# Editing a minibinder against a DUF1476 domain-containing protein

The target is a DUF1476 domain-containing protein from Alphaproteobacteria.

Target sequence: MSSFEKREEGFEKKFALDEEQRFKAFARRNKLLGLWAAEKLGLSGDGAAAYAKDVVTADFEESGDGDVLRKVTRDLADKGVSEQDIRVKMDELMAEAAAQVKAGT

Starting binder sequence: SSEEVSEEILEAIKRLKDMSPEDAIAEMNRLIARVSSLLSGGEASAMSSFDLSEVDYDLFENEHGEIFLNLYILLSLIKRAKAQ

Predicted starting complex, target first:
Amino acid sequence: MSSFEKREEGFEKKFALDEEQRFKAFARRNKLLGLWAAEKLGLSGDGAAAYAKDVVTADFEESGDGDVLRKVTRDLADKGVSEQDIRVKMDELMAEAAAQVKAGT
Amino acid sequence: SSEEVSEEILEAIKRLKDMSPEDAIAEMNRLIARVSSLLSGGEASAMSSFDLSEVDYDLFENEHGEIFLNLYILLSLIKRAKAQ
């Protein structure tokens, strides 16, 4: 249990990933989510890259888990995107990120 | 001491921006191994003084994908160590 939080254990079982692959999948998912949200914000190029970085860093700048969802929900509040829409997108991107990491890409 | 180990690792992270991509990757791999060893050895408290707010998150602007992923892994391990 010391190497797994409850959330992390469930993710690992669902996607059959080792610990390193799990961290890589989270990083990739958060970067992909940031790029998707940047498009909704009208950002491109360096602006989109900078925003994706901010999304990734949200995991480390606030106490507790789930800070990425809160940040993106807040940033998209006036763009016609609900928190539930973002949760669905995060699940889709997590599945994509996990598949890419498992395949070695 | 916890303060000494945490300060040493934080300073190593701060130096990453001044390294070539190859050197930064090697240094991050060294730091990942060090924090992983502290966790597996029951020495996670050595990271208790590490202040995640002092990290320069502009380091994530590096376009080299391996640097980005390794930094994420390193900071995730540090966060885990602090939680213990």

All structures and effects on binding described here are a prediction model's plausible estimates, and none has been measured.

## Step 1: p.Tyr57Phe

The binder's loop residue Tyr57, which lies against target Thr57, Phe60 and Glu61, loses its hydroxyl. The edit is predicted to be damaging, and the starting design remains the current lead. The variant cannot be placed reliably on the target, which suggests that the hydroxyl matters, although its contacts do not show why.

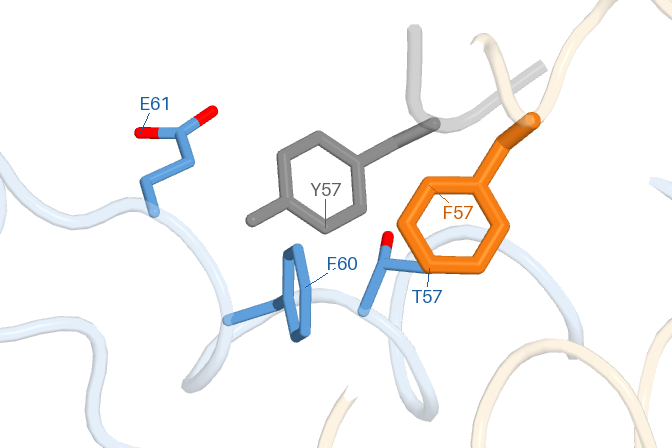
Binder p.Tyr57Phe near target Thr57, Phe60 and Glu61, with the old side chain gray, the new one orange and target residues blue. Throughout, dashed lines are the polar contacts of just the one model drawn; the text goes by what most predictions agree on, which may be fewer bonds.

## Step 2: p.Leu69Phe

In binder helix 4, an aromatic ring replaces Leu69, which touches target Lys24. By the model, this variant is far less likely to bind, and it is dropped. Its placement is uncertain; the larger ring may be hard to accommodate in the starting interface.

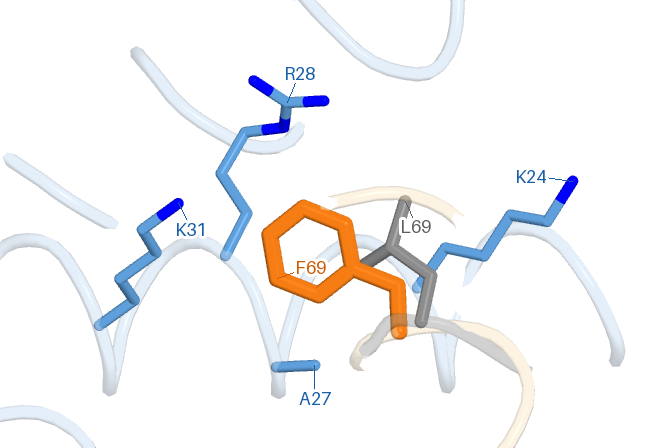
Binder p.Leu69Phe with target Lys24, Ala27, Arg28 and Lys31.

## Step 3: p.Ile73Asn

Binder Ile73, resting on target Phe23 from helix 4, becomes a small polar amide. This is expected to hurt badly, so isoleucine stays. No dependable complex emerges, plausibly because asparagine offers the target's ring little nonpolar surface.

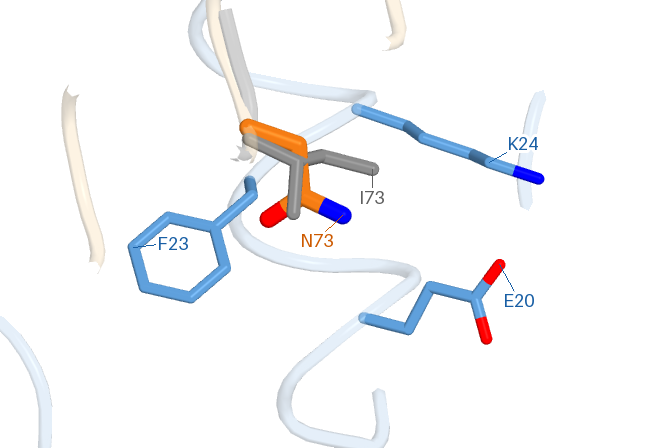
Binder p.Ile73Asn, overlaid on the earlier pose, with target Glu20, Phe23 and Lys24.

## Step 4: p.Tyr57His + p.Glu61Tyr + p.Ile73Trp

In the binder, Tyr57 meets target Thr57, Phe60 and Glu61, loop residue Glu61 forms a salt bridge with target Lys53, and Ile73 covers target Phe23. Replacing all three is predicted to be tolerated, with no clear gain, and the current lead stands.

The binder shifts. His57 touches target Phe60, Tyr61 meets target Lys53 without a salt bridge, and Trp73 spreads over target Glu19, Glu20 and Phe23, hydrogen-bonding to Glu20. Binder Asn70 and Lys79 gain hydrogen bonds, while binder Phe60, Phe68 and Tyr72 lose some packing. Gains and losses may roughly cancel.

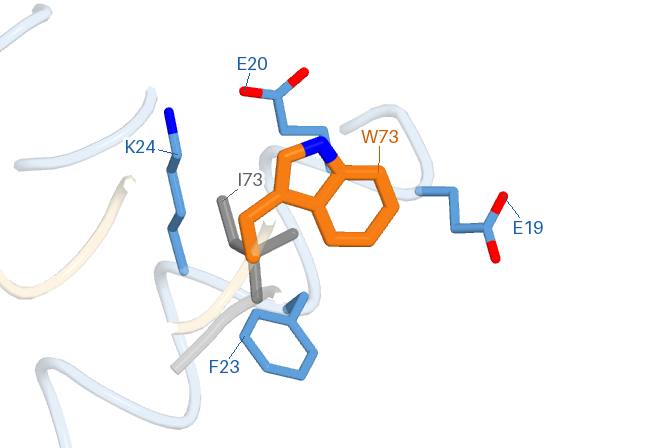
Binder p.Ile73Trp with target Glu19, Glu20, Phe23 and Lys24.

## Step 5: p.Tyr57Val

Valine replaces the binder tyrosine that spans target Thr57, Phe60 and Glu61. The predicted damage is large, and the edit is discarded. The model finds no convincing arrangement; a short, branched side chain probably cannot cover the same surface.

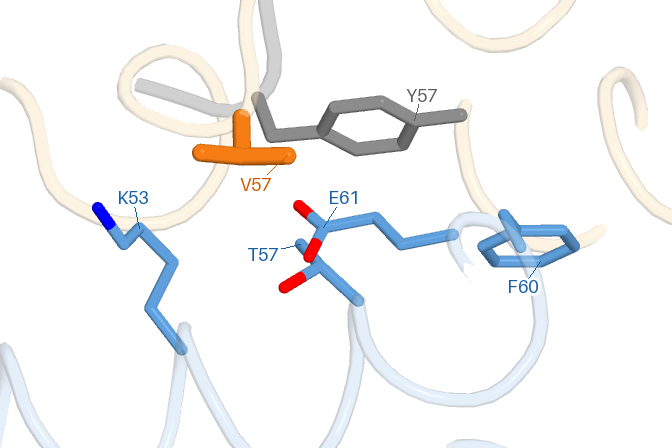
Binder p.Tyr57Val, overlaid on the earlier pose, with target Lys53, Thr57, Phe60 and Glu61.

## Step 6: p.Tyr72Phe + p.Leu75Phe + p.Ser76Asp

On binder helix 4, Tyr72 nestles among target Phe26, Ala27, Val56 and Phe60 and hydrogen-bonds to Asn30 and Asp59. Binder Leu75 touches target Phe60, and Ser76 touches target Phe23. The combination is expected to hurt greatly and is not kept. With no trustworthy placement, the lost hydroxyl, the added bulk and the charge beside a nonpolar ring all remain possible causes.

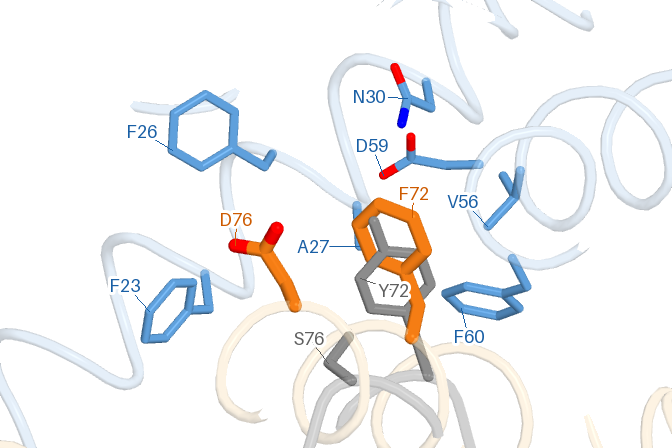
Binder p.Tyr72Phe + p.Ser76Asp with target Phe23, Phe26, Ala27, Asn30, Val56, Asp59 and Phe60.

## Step 7: p.Glu61Asp + p.Leu75Lys + p.Leu77Gln

Binder Glu61 pairs with target Lys53, while Leu75 and Leu77 of helix 4 touch target Phe60 and Phe23, respectively. The edited design is much less likely to bind, by the model, and is set aside. Its contacts are unresolved. Polar groups facing both target rings may be costly, as may the shorter acid.

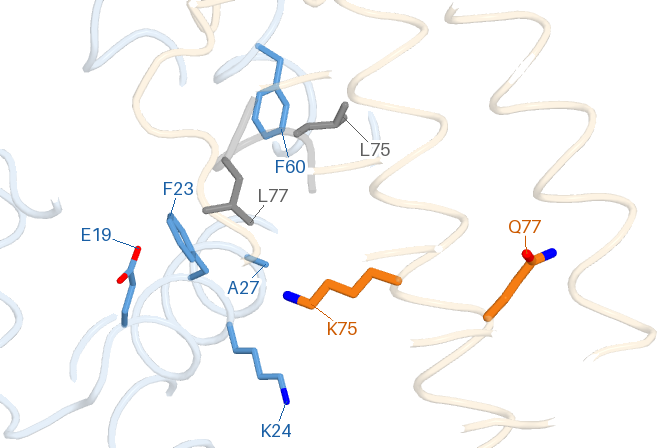
Binder p.Leu75Lys + p.Leu77Gln, overlaid on the earlier pose, with target Glu19, Phe23, Lys24, Ala27 and Phe60.

## Step 8: p.Leu75Phe

Binder Leu75, next to target Phe60, now becomes phenylalanine on its own. This is predicted to be severely damaging, and leucine stays. The complex is poorly defined, perhaps because a rigid ring fits less well here. This edit alone could account for the result of step 6.

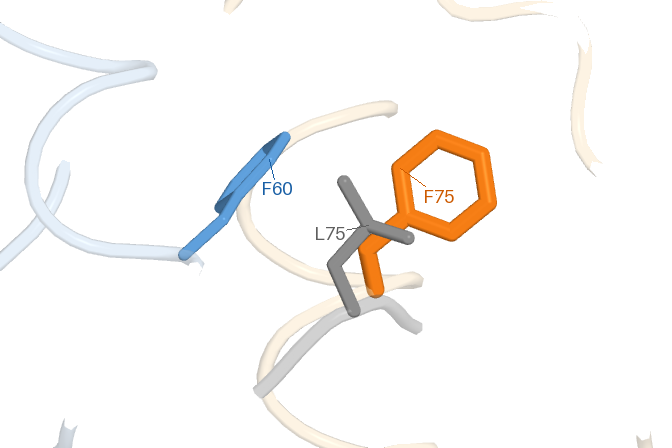
Binder p.Leu75Phe beside target Phe60.

## Step 9: p.Leu75Lys

Lysine alone replaces the same binder leucine against target Phe60. The model makes binding far less likely, leaving the current lead unchanged. No clear docking results, and a charged tip presumably suits this nonpolar contact poorly. The edit could explain step 7, though that does not clear its companions.

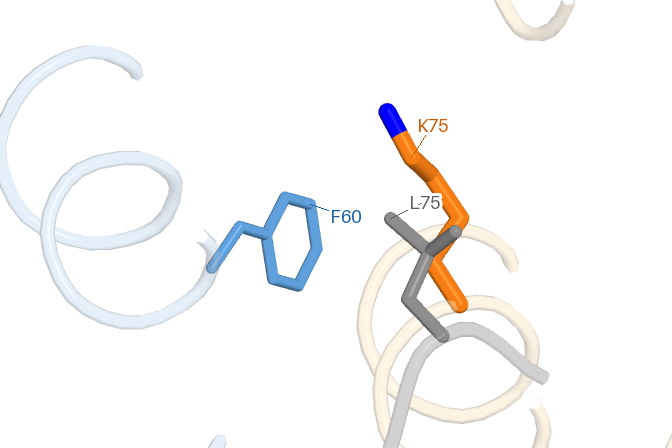
Binder p.Leu75Lys beside target Phe60.

## Step 10: p.Leu52Met + p.Phe60Leu + p.Leu69Phe

In the binder's loop, Leu52 only grazes target Phe60, while binder Phe60 lies across target Lys53, Val56, Thr57 and Phe60. On helix 4, Leu69 touches target Lys24. Together the edits are predicted to be advantageous, and this design becomes the current lead.

Met52 settles against target Phe60 and Glu62, with a backbone hydrogen bond to the latter. Leu60 makes only faint contact, and Phe69 reaches target Lys24, Ala27 and Arg28. Binder Arg80 loses its salt bridge to target Glu8. Since p.Leu69Phe alone is expected to hurt badly, its effect evidently depends on context. The smaller Leu60 might give the interface room to accept the ring, but no edit can be credited separately.

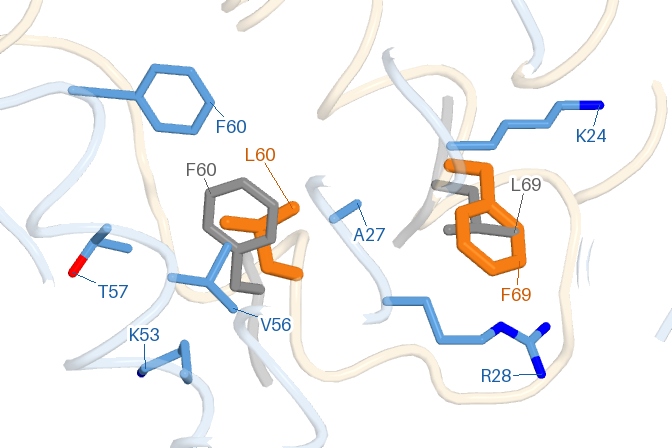
Binder p.Phe60Leu + p.Leu69Phe with target Lys24, Ala27, Arg28, Lys53, Val56, Thr57 and Phe60.

## Step 11: p.Phe69Met + p.Ile73Asp + p.Arg80Met

Along binder helix 4, Phe69 covers target Lys24, Ala27 and Arg28, and Ile73 meets target Glu20, Phe23 and Lys24. Arg80 pairs with target Glu19, touches Phe23 and lies near the like-charged Arg22. The set is expected to hurt severely and is dropped. The binding geometry is uncertain, but an acid near target Glu20 and the loss of a salt bridge are both plausible burdens.

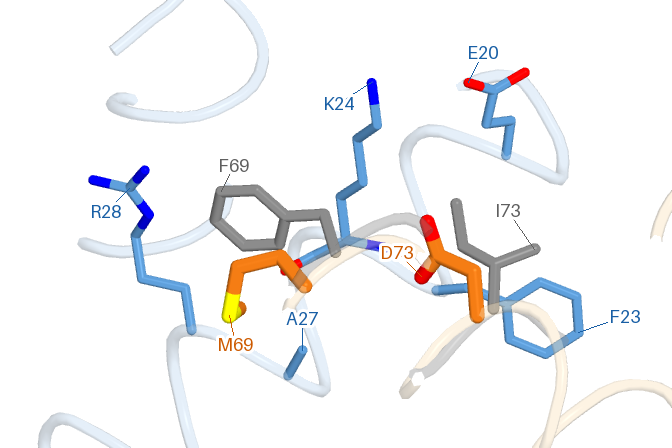
Binder p.Phe69Met + p.Ile73Asp, overlaid on the earlier pose, with target Glu20, Phe23, Lys24, Ala27 and Arg28.

## Step 12: p.Met52Phe + p.Leu75Met + p.Lys82Arg

Binder Met52 contacts target Phe60 and Glu62, Leu75 shares that Phe60, and Lys82 in helix 4 forms a salt bridge with that Glu62. The edits are predicted to be very damaging, and none is retained. No reliable structure singles out a cause, though reshaping the packing around target Phe60 is a candidate.

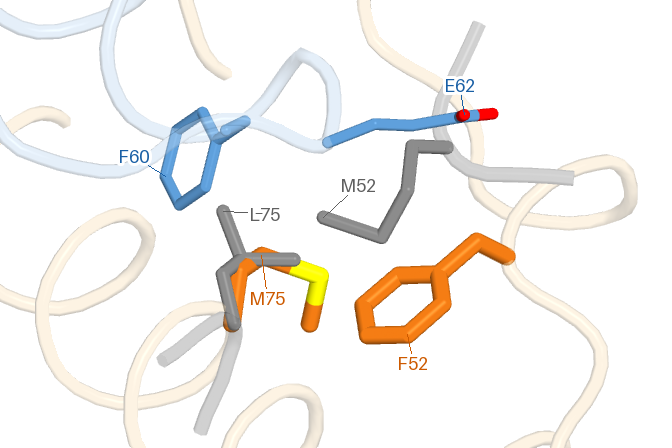
Binder p.Met52Phe + p.Leu75Met with target Phe60 and Glu62.

## Step 13: p.Tyr57Phe

The edit of step 1 returns in the current lead, where binder Tyr57 touches target Thr57 and Phe60. Binding becomes much less likely, by the model, and tyrosine stays. Placement is again doubtful. The hydroxyl appears useful in both backgrounds, for reasons the contacts leave unexplained.

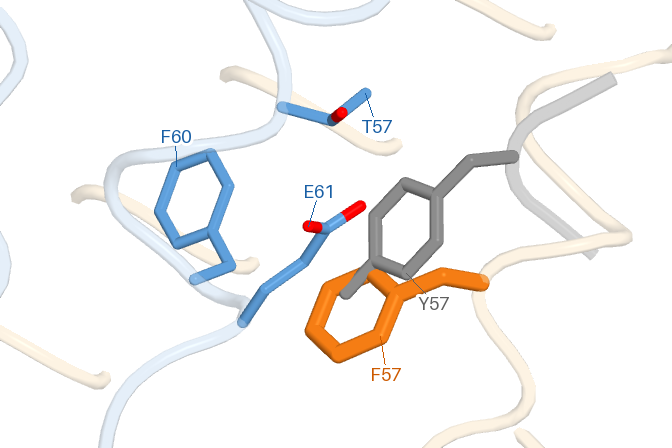
Binder p.Tyr57Phe with target Thr57, Phe60 and Glu61.

## Step 14: p.Gly65Glu

Gly65 in binder helix 4 has no consistent contact with the target. Glutamate here is expected to help greatly, and the variant becomes the current lead.

Glu65 forms a salt bridge with target Arg28. Elsewhere, binder Met52 loses its backbone hydrogen bond to target Glu62, and binder Glu61 its salt bridge to target Lys53. The new charge pair apparently outweighs these losses, and replacing a flexible glycine may also steady the helix.

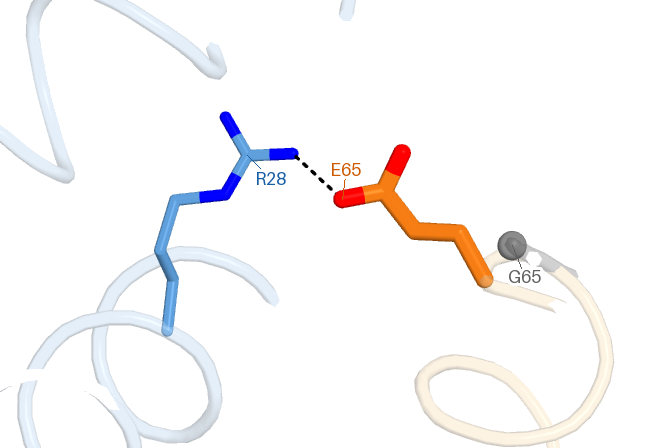
Binder p.Gly65Glu with target Arg28.

## Step 15: p.Phe69Met + p.Leu75His + p.Lys79Leu

Binder Phe69 rests on target Lys24, Ala27 and Arg28, and Leu75 on target Phe60. Lys79, also in helix 4, hydrogen-bonds to the backbone of target Asp59. Heavy damage is predicted, so the current lead holds. The new contacts cannot be assigned, but leucine's side chain cannot donate that bond, and the other edits may disturb packing.

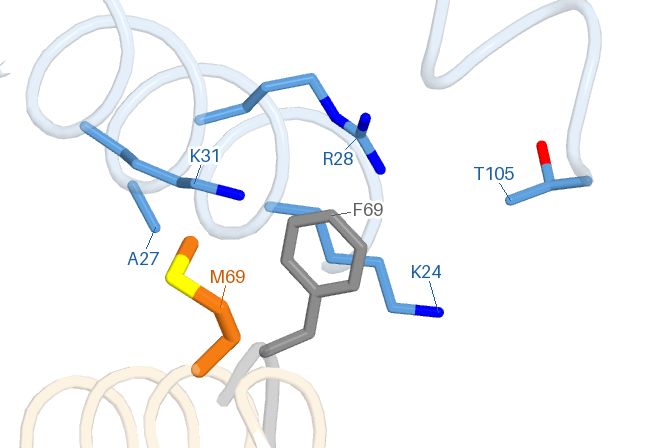
Binder p.Phe69Met with target Lys24, Ala27, Arg28, Lys31 and Thr105.

## Step 16: p.Lys79Tyr

Tyrosine replaces binder Lys79, the hydrogen-bond donor to the backbone of target Asp59. By the model, the result is far less likely to bind, and it is discarded. No settled arrangement appears. A stiff ring probably cannot deliver its donor where flexible lysine does.

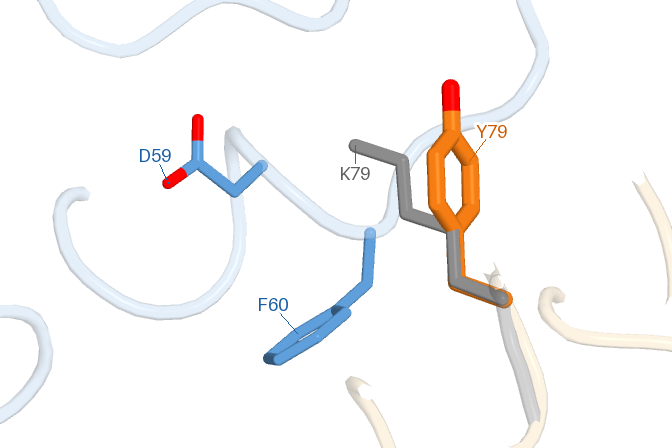
Binder p.Lys79Tyr, overlaid on the earlier pose, with target Asp59 and Phe60.

## Step 17: p.Leu60Phe + p.Leu75Phe + p.Leu77His

Binder Leu60 brushes target Lys53, Val56, Thr57 and Phe60, while Leu75 meets target Phe60 and Leu77 meets target Phe23. These edits are expected to hurt substantially and are not carried forward.

The restored binder Phe60 presses more fully on the same patch, and Phe75 and His77 keep their predecessors' partners. The contacts therefore do not explain the loss, although step 8 casts suspicion on Phe75.

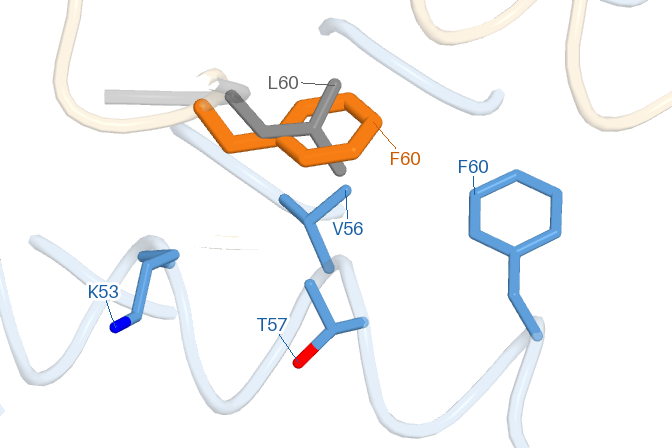
Binder p.Leu60Phe with target Lys53, Val56, Thr57 and Phe60.

## Step 18: p.Leu75Ser

Binder Leu75, against target Phe60, shrinks to serine. The edit is predicted to be highly damaging and is dropped. The model cannot position this variant with confidence. Taken with phenylalanine and lysine, serine suggests that the site needs both leucine's shape and its nonpolar character.

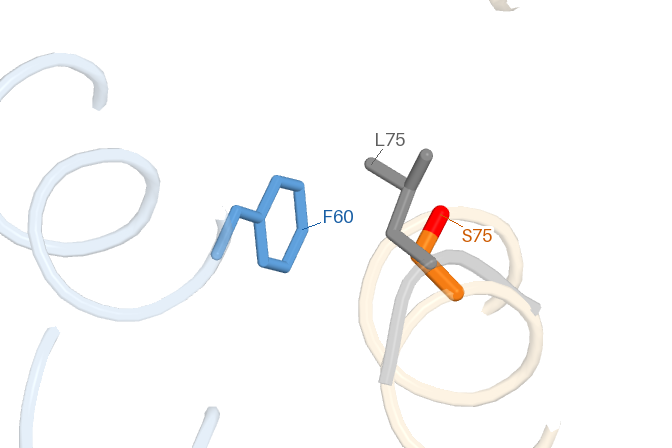
Binder p.Leu75Ser beside target Phe60.

## Step 19: p.Met52Ser + p.Phe68Tyr + p.Arg80Lys

Binder Met52 touches target Phe60 and Glu62, and Phe68 in helix 4 touches target Ala27, Lys31 and Val56. In the current lead, Arg80 bridges to target Glu8 and Glu19, near Arg22. The model rates the variant much less likely to bind, and it is not adopted.

Ser52 hydrogen-bonds to the backbone of target Phe60. Tyr68 does so to that of target Ala27, still touching Ala27 and Lys31 but leaving Val56. Lys80 lies against target Phe4, without salt bridges. The new hydrogen bonds seem a poor exchange for the lost packing and charge pairing.

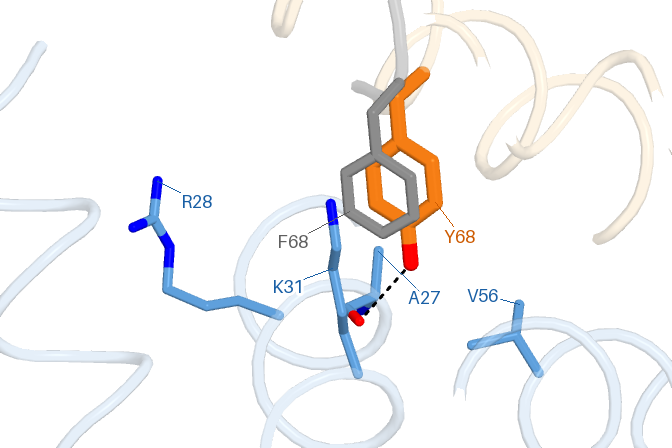
Binder p.Phe68Tyr with target Ala27, Arg28, Lys31 and Val56.

## The design with p.Leu52Met + p.Phe60Leu + p.Gly65Glu + p.Leu69Phe

The best design overall carries the edits of steps 10 and 14. It has a confidently modelled interface and is predicted to be far more likely to bind than the starting design.

Final binder sequence: SSEEVSEEILEAIKRLKDMSPEDAIAEMNRLIARVSSLLSGGEASAMSSFDMSEVDYDLLENEHEEIFFNLYILLSLIKRAKAQ

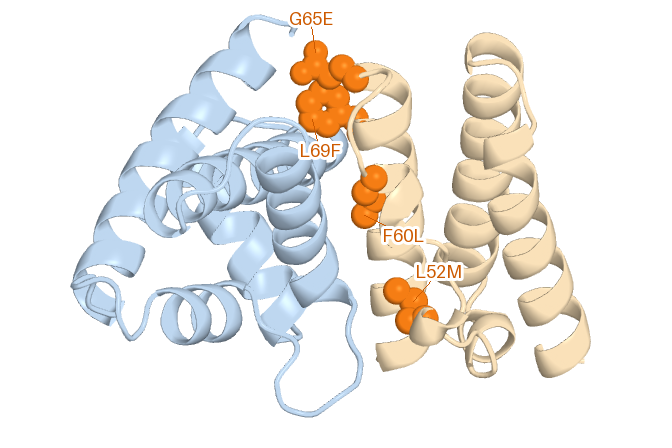
The whole final complex, with the target pale blue, the binder pale orange and side chains that differ from the start as orange spheres.

## What this target wants from a binder

The predictions favor a largely nonpolar face over the target's Phe23 and Phe60. Binder Ile73, Ser76 and Leu77 cover the first ring, while Met52, Tyr57, Tyr72 and Leu75 surround the second. Single edits support leucine at binder position 75, tyrosine at 57 and a hydrophobic residue at 73, where tryptophan is tolerated in combination. Binder Phe68, Phe69 and Tyr72 add aromatic packing around target Ala27, although Phe69 is favored only in designs that also carry Met52 and Leu60.

Around this core, the model prefers matched polar partners, most clearly binder Glu65 opposite target Arg28 and binder Lys79 at the backbone of target Asp59. The final design also pairs Asp58 with target Lys53, Tyr72 with target Asn30, Arg80 with target Glu8 and Glu19, and Lys82 with target Glu62, though none of these is tested alone.

The predictions argue against small polar residues at binder position 73, against aromatic, charged or small ones at 75, and against giving up Tyr57 or Lys79. They also favor keeping existing packing and salt bridges over trading them for hydrogen bonds to the target's backbone.